# Fitting a nanobody to a CheY-like receiver domain

A surface that mixes hydrocarbon with charge poses two problems for a binder: nonpolar side chains must be covered, and charged groups need partners to replace any water they lose. The site considered here, a largely helical patch of isoleucine, leucine, lysine and arginine, belongs to a CheY or CheY-like receiver domain from Parafilimonas. All structures and outcomes below were computed rather than measured, and real binding may differ.

Target sequence: MPAFDKVLFIDDDIITVKICERLIKLTDFAAEFVSCEDGSKAQTFLMKNTDNLPDLIFVDLNMSVMNGWEFIEWFNVWSETITKDIPVYIFSSSLYKEDYDRASSYKTAGFIIKPITVEHLSKITAKYAST

Starting nanobody: QVQLVESGGGSVQAGGSLRLSCAASGRTFSIDLVAWFRQAPGKERENVAVIDFVDDRTYYAESVKGRFTISRDNAKNTVYLQMNSLKPEDTAVYYCAAIIFEDILGLGYQPGFYWGQGTQVTVSS

The predicted pose of the binder on its target:
């Protein structure tokens, strides 16, 4: 039985999305995997699906149309208008301290360095399985 | 171990076609995904196509969609990239990569990347 019903990945890199999808399936982490190639498409998806929102969001920082920072800024405000608490993880290749520091100024659940691993997923499951 | 050998690169005029091959050997039954990447001089490596070995679904970057086709021949353990309507901006070193999910060092399943050596594609105007 999957730990979550639906997860949303926001990343314009096809292989990254496919790797994440495969790992999600292999670990039975979520029943449904949804991906959006930029923040704008993710914003549209969320606003059109307020009766079936994801349990978790993973967002890449570097995207061309609406980058991860812009998405997080919008989501932090928009999420105050909905009742579901949706953790948002930053999902990035960045090893720069500046990105970690900037992330602390936003409401996020954490910062994951690519590639996603079973250990990352297990820690998330453990954090939310008791709540 | 998986070993990958690319072939089929070369020079072609704009509008032409090339077919790249990625021959796999070793633990080929363990492969989950195969992807083609390219890297132009001074640019970051980018993924252009993916084939999922479980269901044979294929995925393409927007810049190549409709022009490139990824496929495989299981009997030959080979993945192909058919490149049609080539443009000068397709000039790059093309790499194939196999992705295998395995339990590395007891840390749980993780994606392992296995890369070919690369093959040069040059498209002249």
């Amino acid at each position: 039985m999957p730990a979550f019903d639906k997860v949303l990945f926001i990343d314009d890199d096809i292989i990254t999305v496919k790797i994440c999808e495969r790992l999600i399936k292999l670990t039975d982490f979520a029943a449904e995997f949804v991906s959006c190639e930029d923040g704008s498409k993710a914003q549209t998806f969320l606003m059109k699906n307020t009766d079936n929102l994801p349990d978790l969001i993973f967002v890449d920082l570097n995207m061309s149309v609406m980058n991860g920072w812009e998405f997080i800024e919008w989501f932090n405000v928009w999420s105050e208008t909905i009742t579901k608490d949706i953790p948002v993880y930053i999902f990035s290749s960045s090893l720069y301290k500046e990105d970690y520091d900037r992330a602390s100024s936003y409401k996020t659940a954490g910062f994951i360095i690519k590639p996603i691993t079973v250990e990352h997923l297990s820690k998330i499951t453990a954090k939310y399985a008791s709540t | 171990q998986v070993q990958l050998v690319e072939s089929g690169g070369g020079s072609v005029q704009a509008g032409g076609s090339l077919r790249l091959s990625c021959a796999a050997s070793g633990r080929t039954f363990s492969i989950d995904l195969v992807a083609w990447f390219r890297q132009a001089p001074g640019k970051e490596r980018e993924n252009v196509a993916v084939i999922d070995f479980v269901d044979d679904r294929t995925y393409y970057a927007e810049s190549v969609k409709g022009r490139f086709t990824i496929s495989r021949d299981n009997a030959k353990n080979t993945v192909y990239l058919q490149m049609n309507s080539l443009k000068p901006e397709d000039t790059a070193v093309y790499y194939c990569a196999a992705i295998i999910f395995e339990d590395i060092l007891g840390l749980g399943y993780q994606p392992g990347f296995y890369w070919g050596q690369g093959t040069q594609v040059t498209v002249s105007s």

Residues are numbered sequentially along each chain, not by an antibody scheme. Each candidate carried one binder mutation and was compared with the running best, initially the starting nanobody.

## L33->Q

L33, in CDR1, lay against the target's K18. According to the prediction, the L33->Q variant bound far worse than the running best. No reliable pose emerged. Lysine has a long hydrocarbon stem, which leucine probably suited better than a polar amide did.

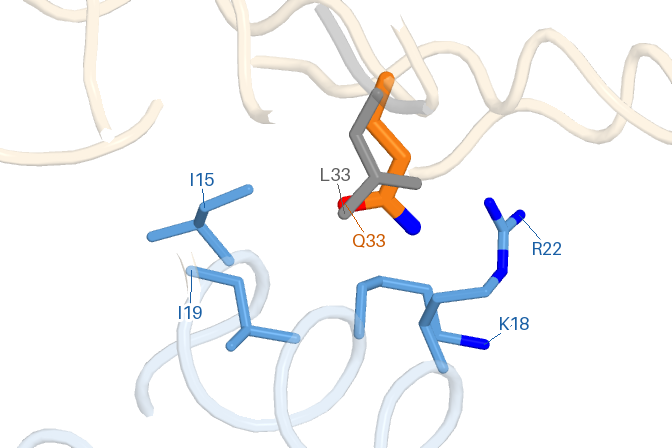
L33->Q laid onto the earlier pose, with the old side chain gray, the new one orange, and target I15, K18, I19 and R22 blue. Dashes in these pictures mark polar contacts in a single prediction; the text follows the consensus of the predictions, so the two can differ.

## Y109->F

Y109, in CDR3, grazed the target's L23 and V118. Basically, Y109->F left predicted binding about where it was. The phenylalanine rested on target L26, but that contact and the removal of the hydroxyl brought no net advantage.

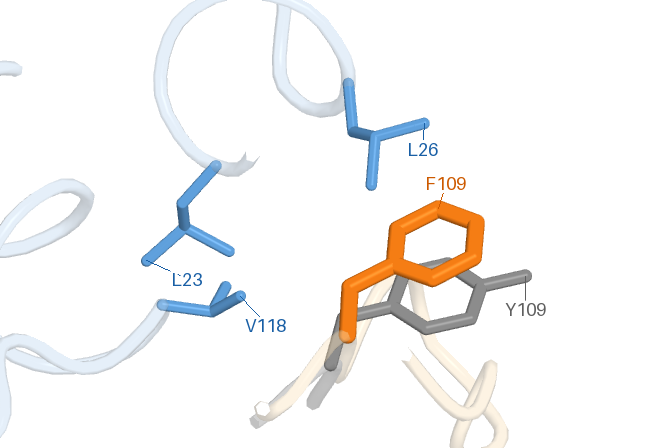
Y109->F with target L23, L26 and V118.

## D52->G

D52, in CDR2, formed a salt bridge with the target's R22. The D52->G form was predicted to grip far less tightly. It found no dependable pose, plausibly because glycine offered nothing to balance the arginine's charge.

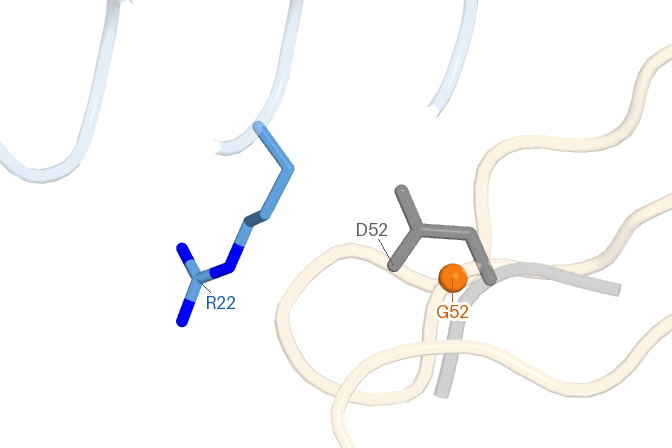
D52->G with target R22.

## Y109->W

Y109 still made only glancing contact with target L23 and V118. The Y109->W variant's computed affinity was seemingly higher, and it became the running best. Tryptophan lay against target L26, while binder D52 traded its bridge to R22 for contact with K18. Phenylalanine had also reached L26, so the broader indole ring may have covered this nonpolar patch more fully.

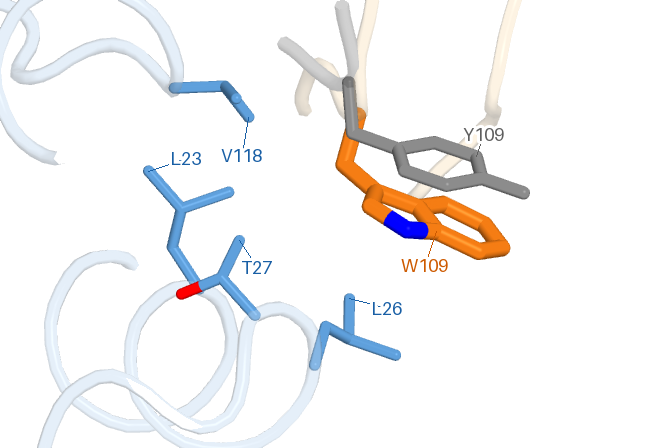
Y109->W with target L23, L26, T27 and V118.

## Y59->R

Y59, in CDR2, lay against the target's I14 and K18. With Y59->R, affinity was expected to decrease. Arginine kept I14 but lost K18, perhaps because the two positive charges repelled. Contacts gained elsewhere, including the restored bridge from binder D52 to R22, did not compensate.

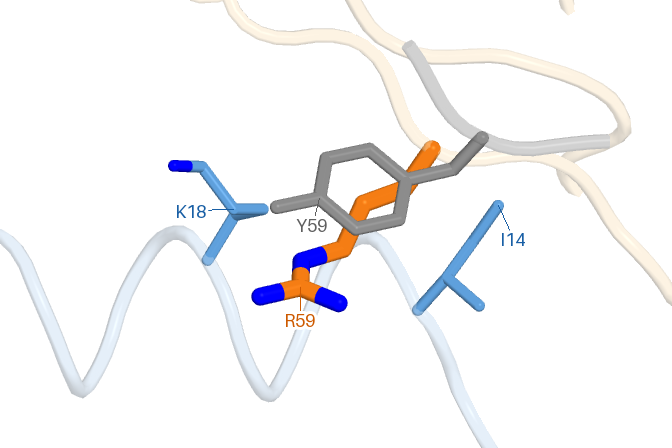
Y59->R with target I14 and K18.

## G112->I

G112, in CDR3, had no persistent contact with the target. According to the prediction, the G112->I variant bound better, and the mutation was carried forward alongside W109.

Isoleucine made no persistent contact either. However, binder N47 gained a hydrogen bond to the backbone of target I15 and D52 regained its bridge to R22, while D52's packing against K18 and F113's against I15 lapsed. Replacing flexible glycine may have restrained the loop and adjusted the fit indirectly.

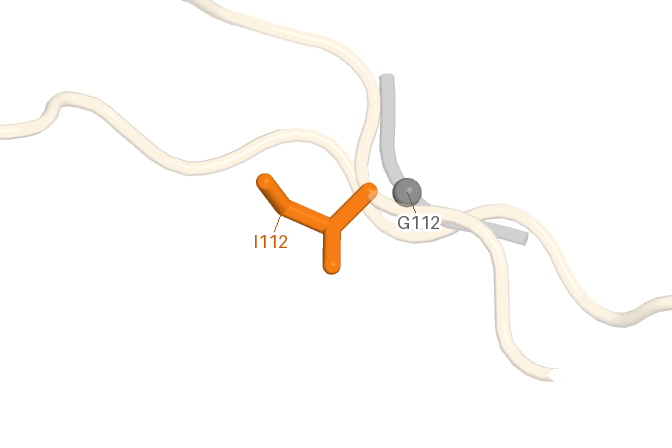
G112->I, with no target residue near enough to draw.

## D32->E

D32, in CDR1, formed a salt bridge with the target's R22. Basically, D32->E moved modelled binding neither way. Glutamate kept the bridge and added packing against R22, suggesting that the charge mattered more than the side chain's length.

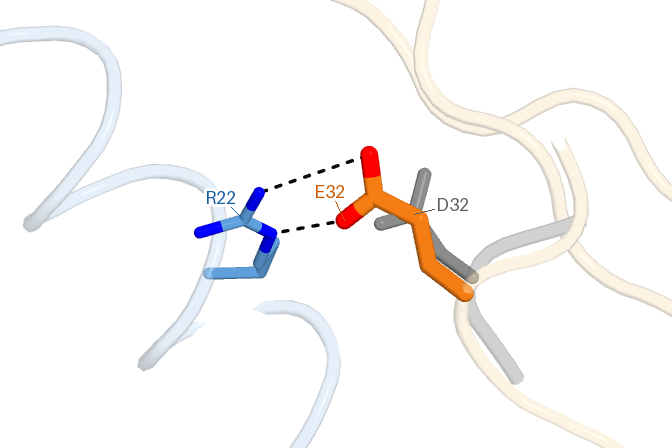
D32->E with target R22.

## V54->L

V54, in CDR2, only brushed the target's R22. The V54->L form was predicted to grip about as tightly. Leucine skimmed both R22 and K25 of the target, probably burying too little surface to matter.

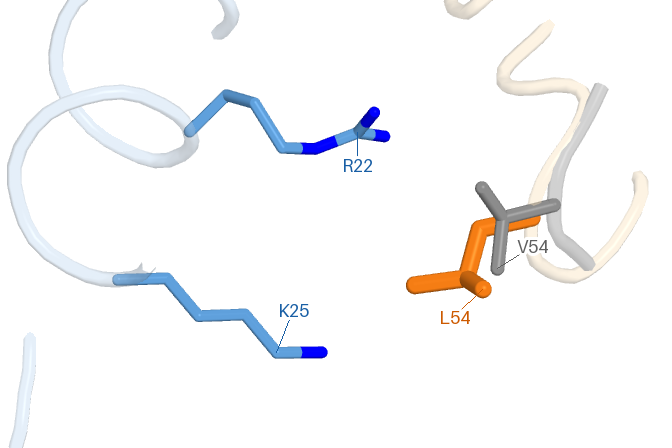
V54->L with target R22 and K25.

## L107->Y

L107, in CDR3, lightly touched the target's V118. Seemingly, the L107->Y variant had much the same computed affinity. Tyrosine made no lasting contact, so the original touch had probably contributed little.

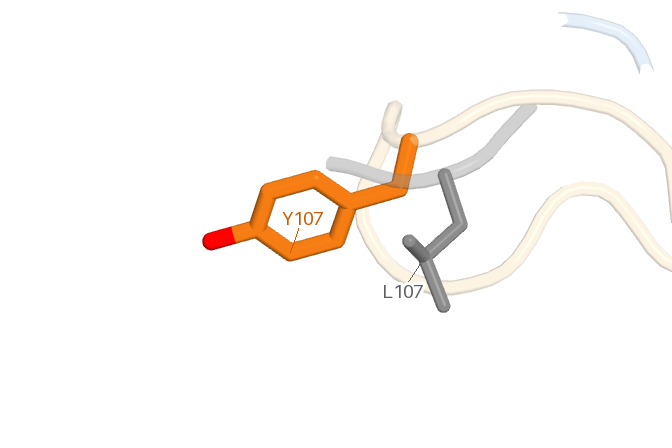
L107->Y, with no target residue near enough to draw.

## F101->K

F101, in CDR3, nestled among the target's I19, R22, L23 and L26. With F101->K, affinity was expected to stay roughly put, and the running best was retained.

The pose shifted, however, and lysine merely grazed L26. Binder D32 now met L26, and L33 met I19 and R22, while F37 and V50 lost contacts with target I15 and I14, respectively, and N47 lost its hydrogen bond. The new arrangement apparently offset the losses; lysine had not taken over the ring's role.

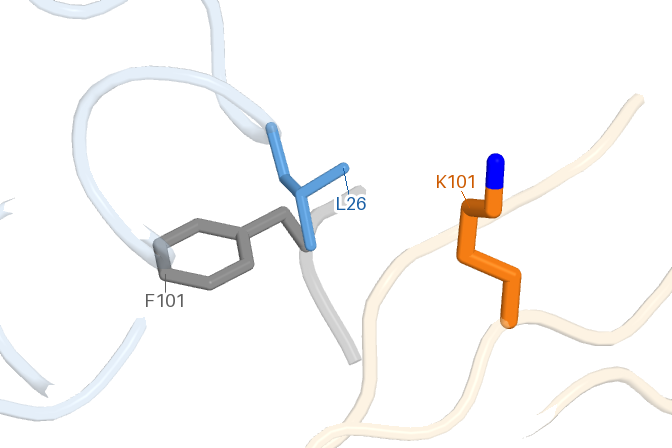
F101->K with target L26, the old binder laid onto the new pose.

## Y59->K

Y59 now hydrogen-bonded to the target's K18 as well as resting against it and I14. According to the prediction, the Y59->K variant bound worse. Like arginine, lysine kept only I14, and new contacts from binder N47 and D52 did not make up the difference. Both results suggested that a neutral ring suited K18 better than another cation.

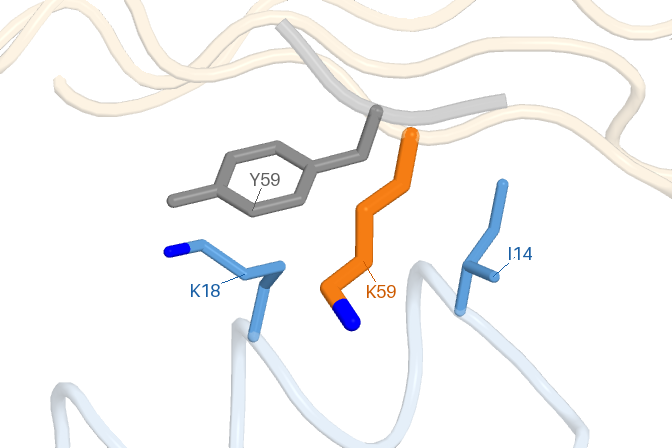
Y59->K with target I14 and K18.

## D52->L

D52 by now formed salt bridges with both K18 and R22 of the target. Basically, D52->L pushed predicted binding sharply downward. Leucine touched K18 but could pair with neither charge, the likely cause of the decline. Binder N47 also lost its hydrogen bond, and V50 its contact with target I14.

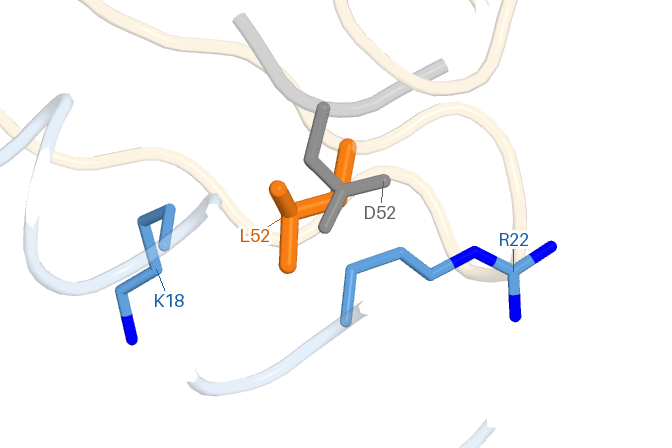
D52->L with target K18 and R22.

## D52->G in the new background

The same doubly bridged aspartate was changed to glycine, this time with W109 and I112 present. The D52->G form was predicted to grip far less tightly. Glycine held no stable contact, and binder Y59 lost its hydrogen bond to target K18. Since neither a bulky nor a minimal neutral residue served, the carboxylate was probably what counted.

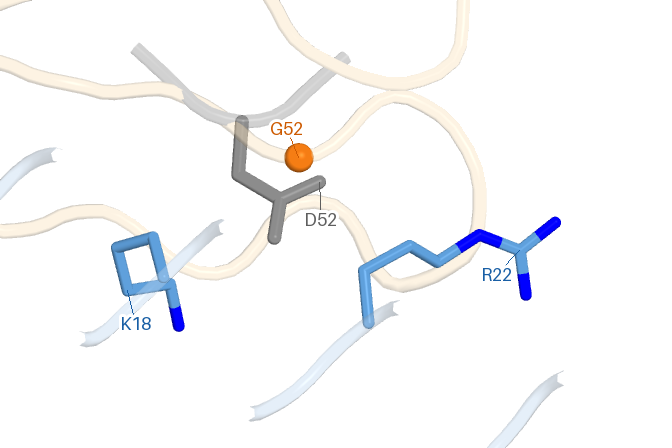
D52->G with target K18 and R22.

## F101->Y

F101 still sat among target I19, R22, L23 and L26. The F101->Y variant's computed affinity was seemingly far lower. No trustworthy pose was found. A hydroxyl on a rigid ring may have been hard to accommodate there, although polarity alone could not explain the result, because flexible lysine had been tolerated in a shifted pose.

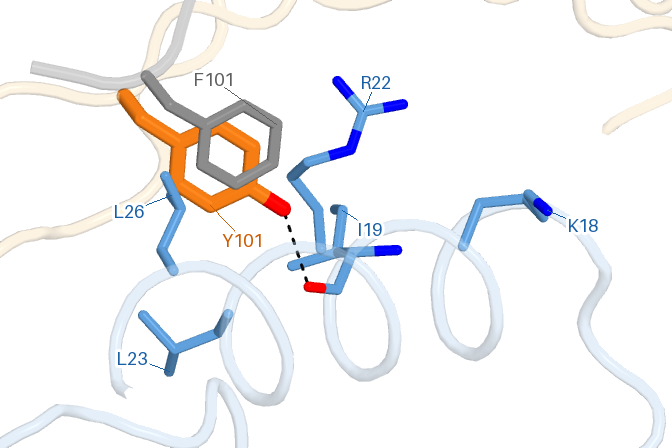
F101->Y with target K18, I19, R22, L23 and L26.

## L105->P

L105, in CDR3, made no sustained contact with the target. With L105->P, affinity was expected to increase, and the mutation joined W109 and I112 in the running best. Proline made no sustained contact either, so contacts did not explain the gain. Its ring restricts the backbone and may have favored the loop's bound shape.

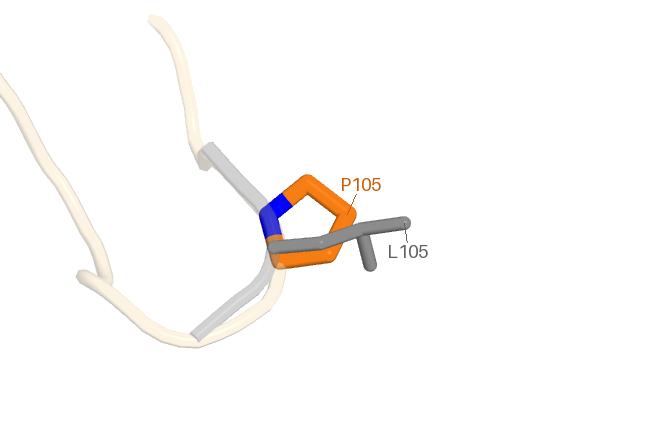
L105->P, with no target residue near enough to draw.

## F113->Y

F113, in CDR3, rested on the target's I19. According to the prediction, the F113->Y variant bound about as well as the running best. Tyrosine preserved the contact, suggesting that this position had room for a hydroxyl but little use for one.

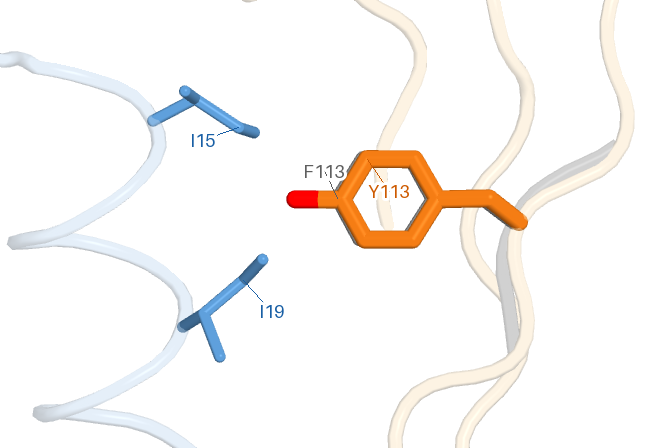
F113->Y with target I15 and I19.

## W109->F

W109 lay against the target's L26. Basically, W109->F pushed modelled binding downward, so tryptophan stayed. Phenylalanine still reached L26, supporting the inference that the size of the ring mattered beyond simply making contact.

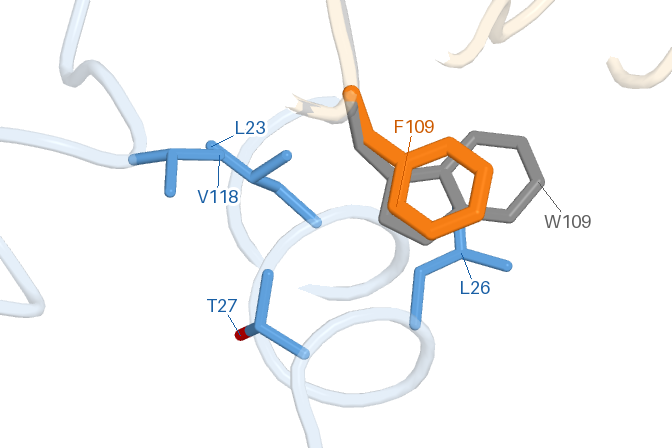
W109->F with target L23, L26, T27 and V118.

## L33->G

L33 still rested against the target's K18. The L33->G form was predicted to grip far less tightly. As with glutamine, no reliable pose emerged. Both mutations removed a branched hydrocarbon, which was probably needed to cover the lysine's stem.

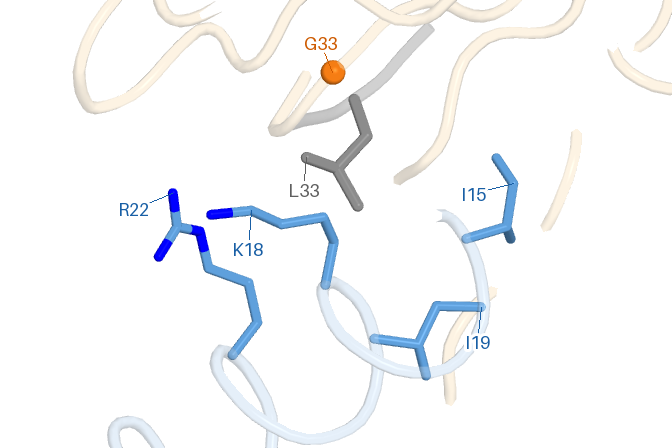
L33->G with target I15, K18, I19 and R22.

## The design with L105->P, Y109->W and G112->I

The best design carried three mutations, all in CDR3. It was predicted to bind far better than the starting nanobody, although its modelled interface was only moderately certain.

Final sequence: QVQLVESGGGSVQAGGSLRLSCAASGRTFSIDLVAWFRQAPGKERENVAVIDFVDDRTYYAESVKGRFTISRDNAKNTVYLQMNSLKPEDTAVYYCAAIIFEDIPGLGWQPIFYWGQGTQVTVSS

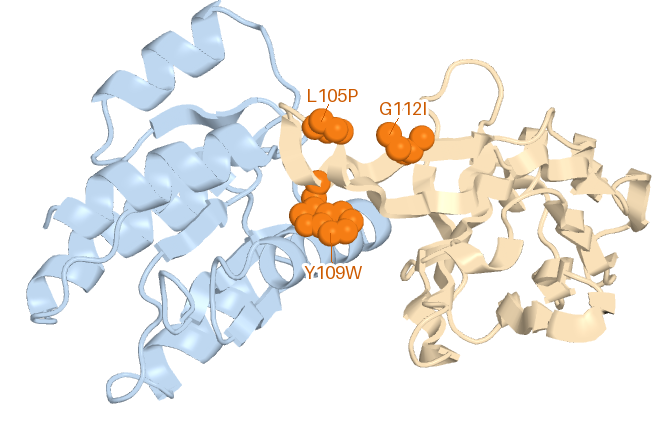
The final complex, target pale blue and binder pale orange, with the side chains that differ from the start as orange spheres.

## What this target wants

The predictions favor surrounding the target's K18 and R22 with complementary chemistry: aspartate at binder position 52 for both charges, either acid at 32 for R22, leucine at 33 against K18, and tyrosine at 59 for packing and a hydrogen bond.

On the nonpolar surface, they favor tryptophan at 109 against target L26. Phenylalanine at 101 spans I19, R22, L23 and L26 in the retained pose, and either phenylalanine or tyrosine at 113 covers I19. Binder F37, N47, V50 and P111 complete the cover of target I14, I15 and I19, but were never varied. Away from direct contact, proline at 105 and isoleucine at 112 are preferred, possibly for shaping CDR3.

The predictions argue against removing the charge at 52, placing a cation at 59, using glutamine or glycine at 33, putting tyrosine at 101, or shrinking the ring at 109. Larger side chains at 54 and 107 offered no computed benefit, and the like-charge approach of binder E62 to target E37 remains an untested concern.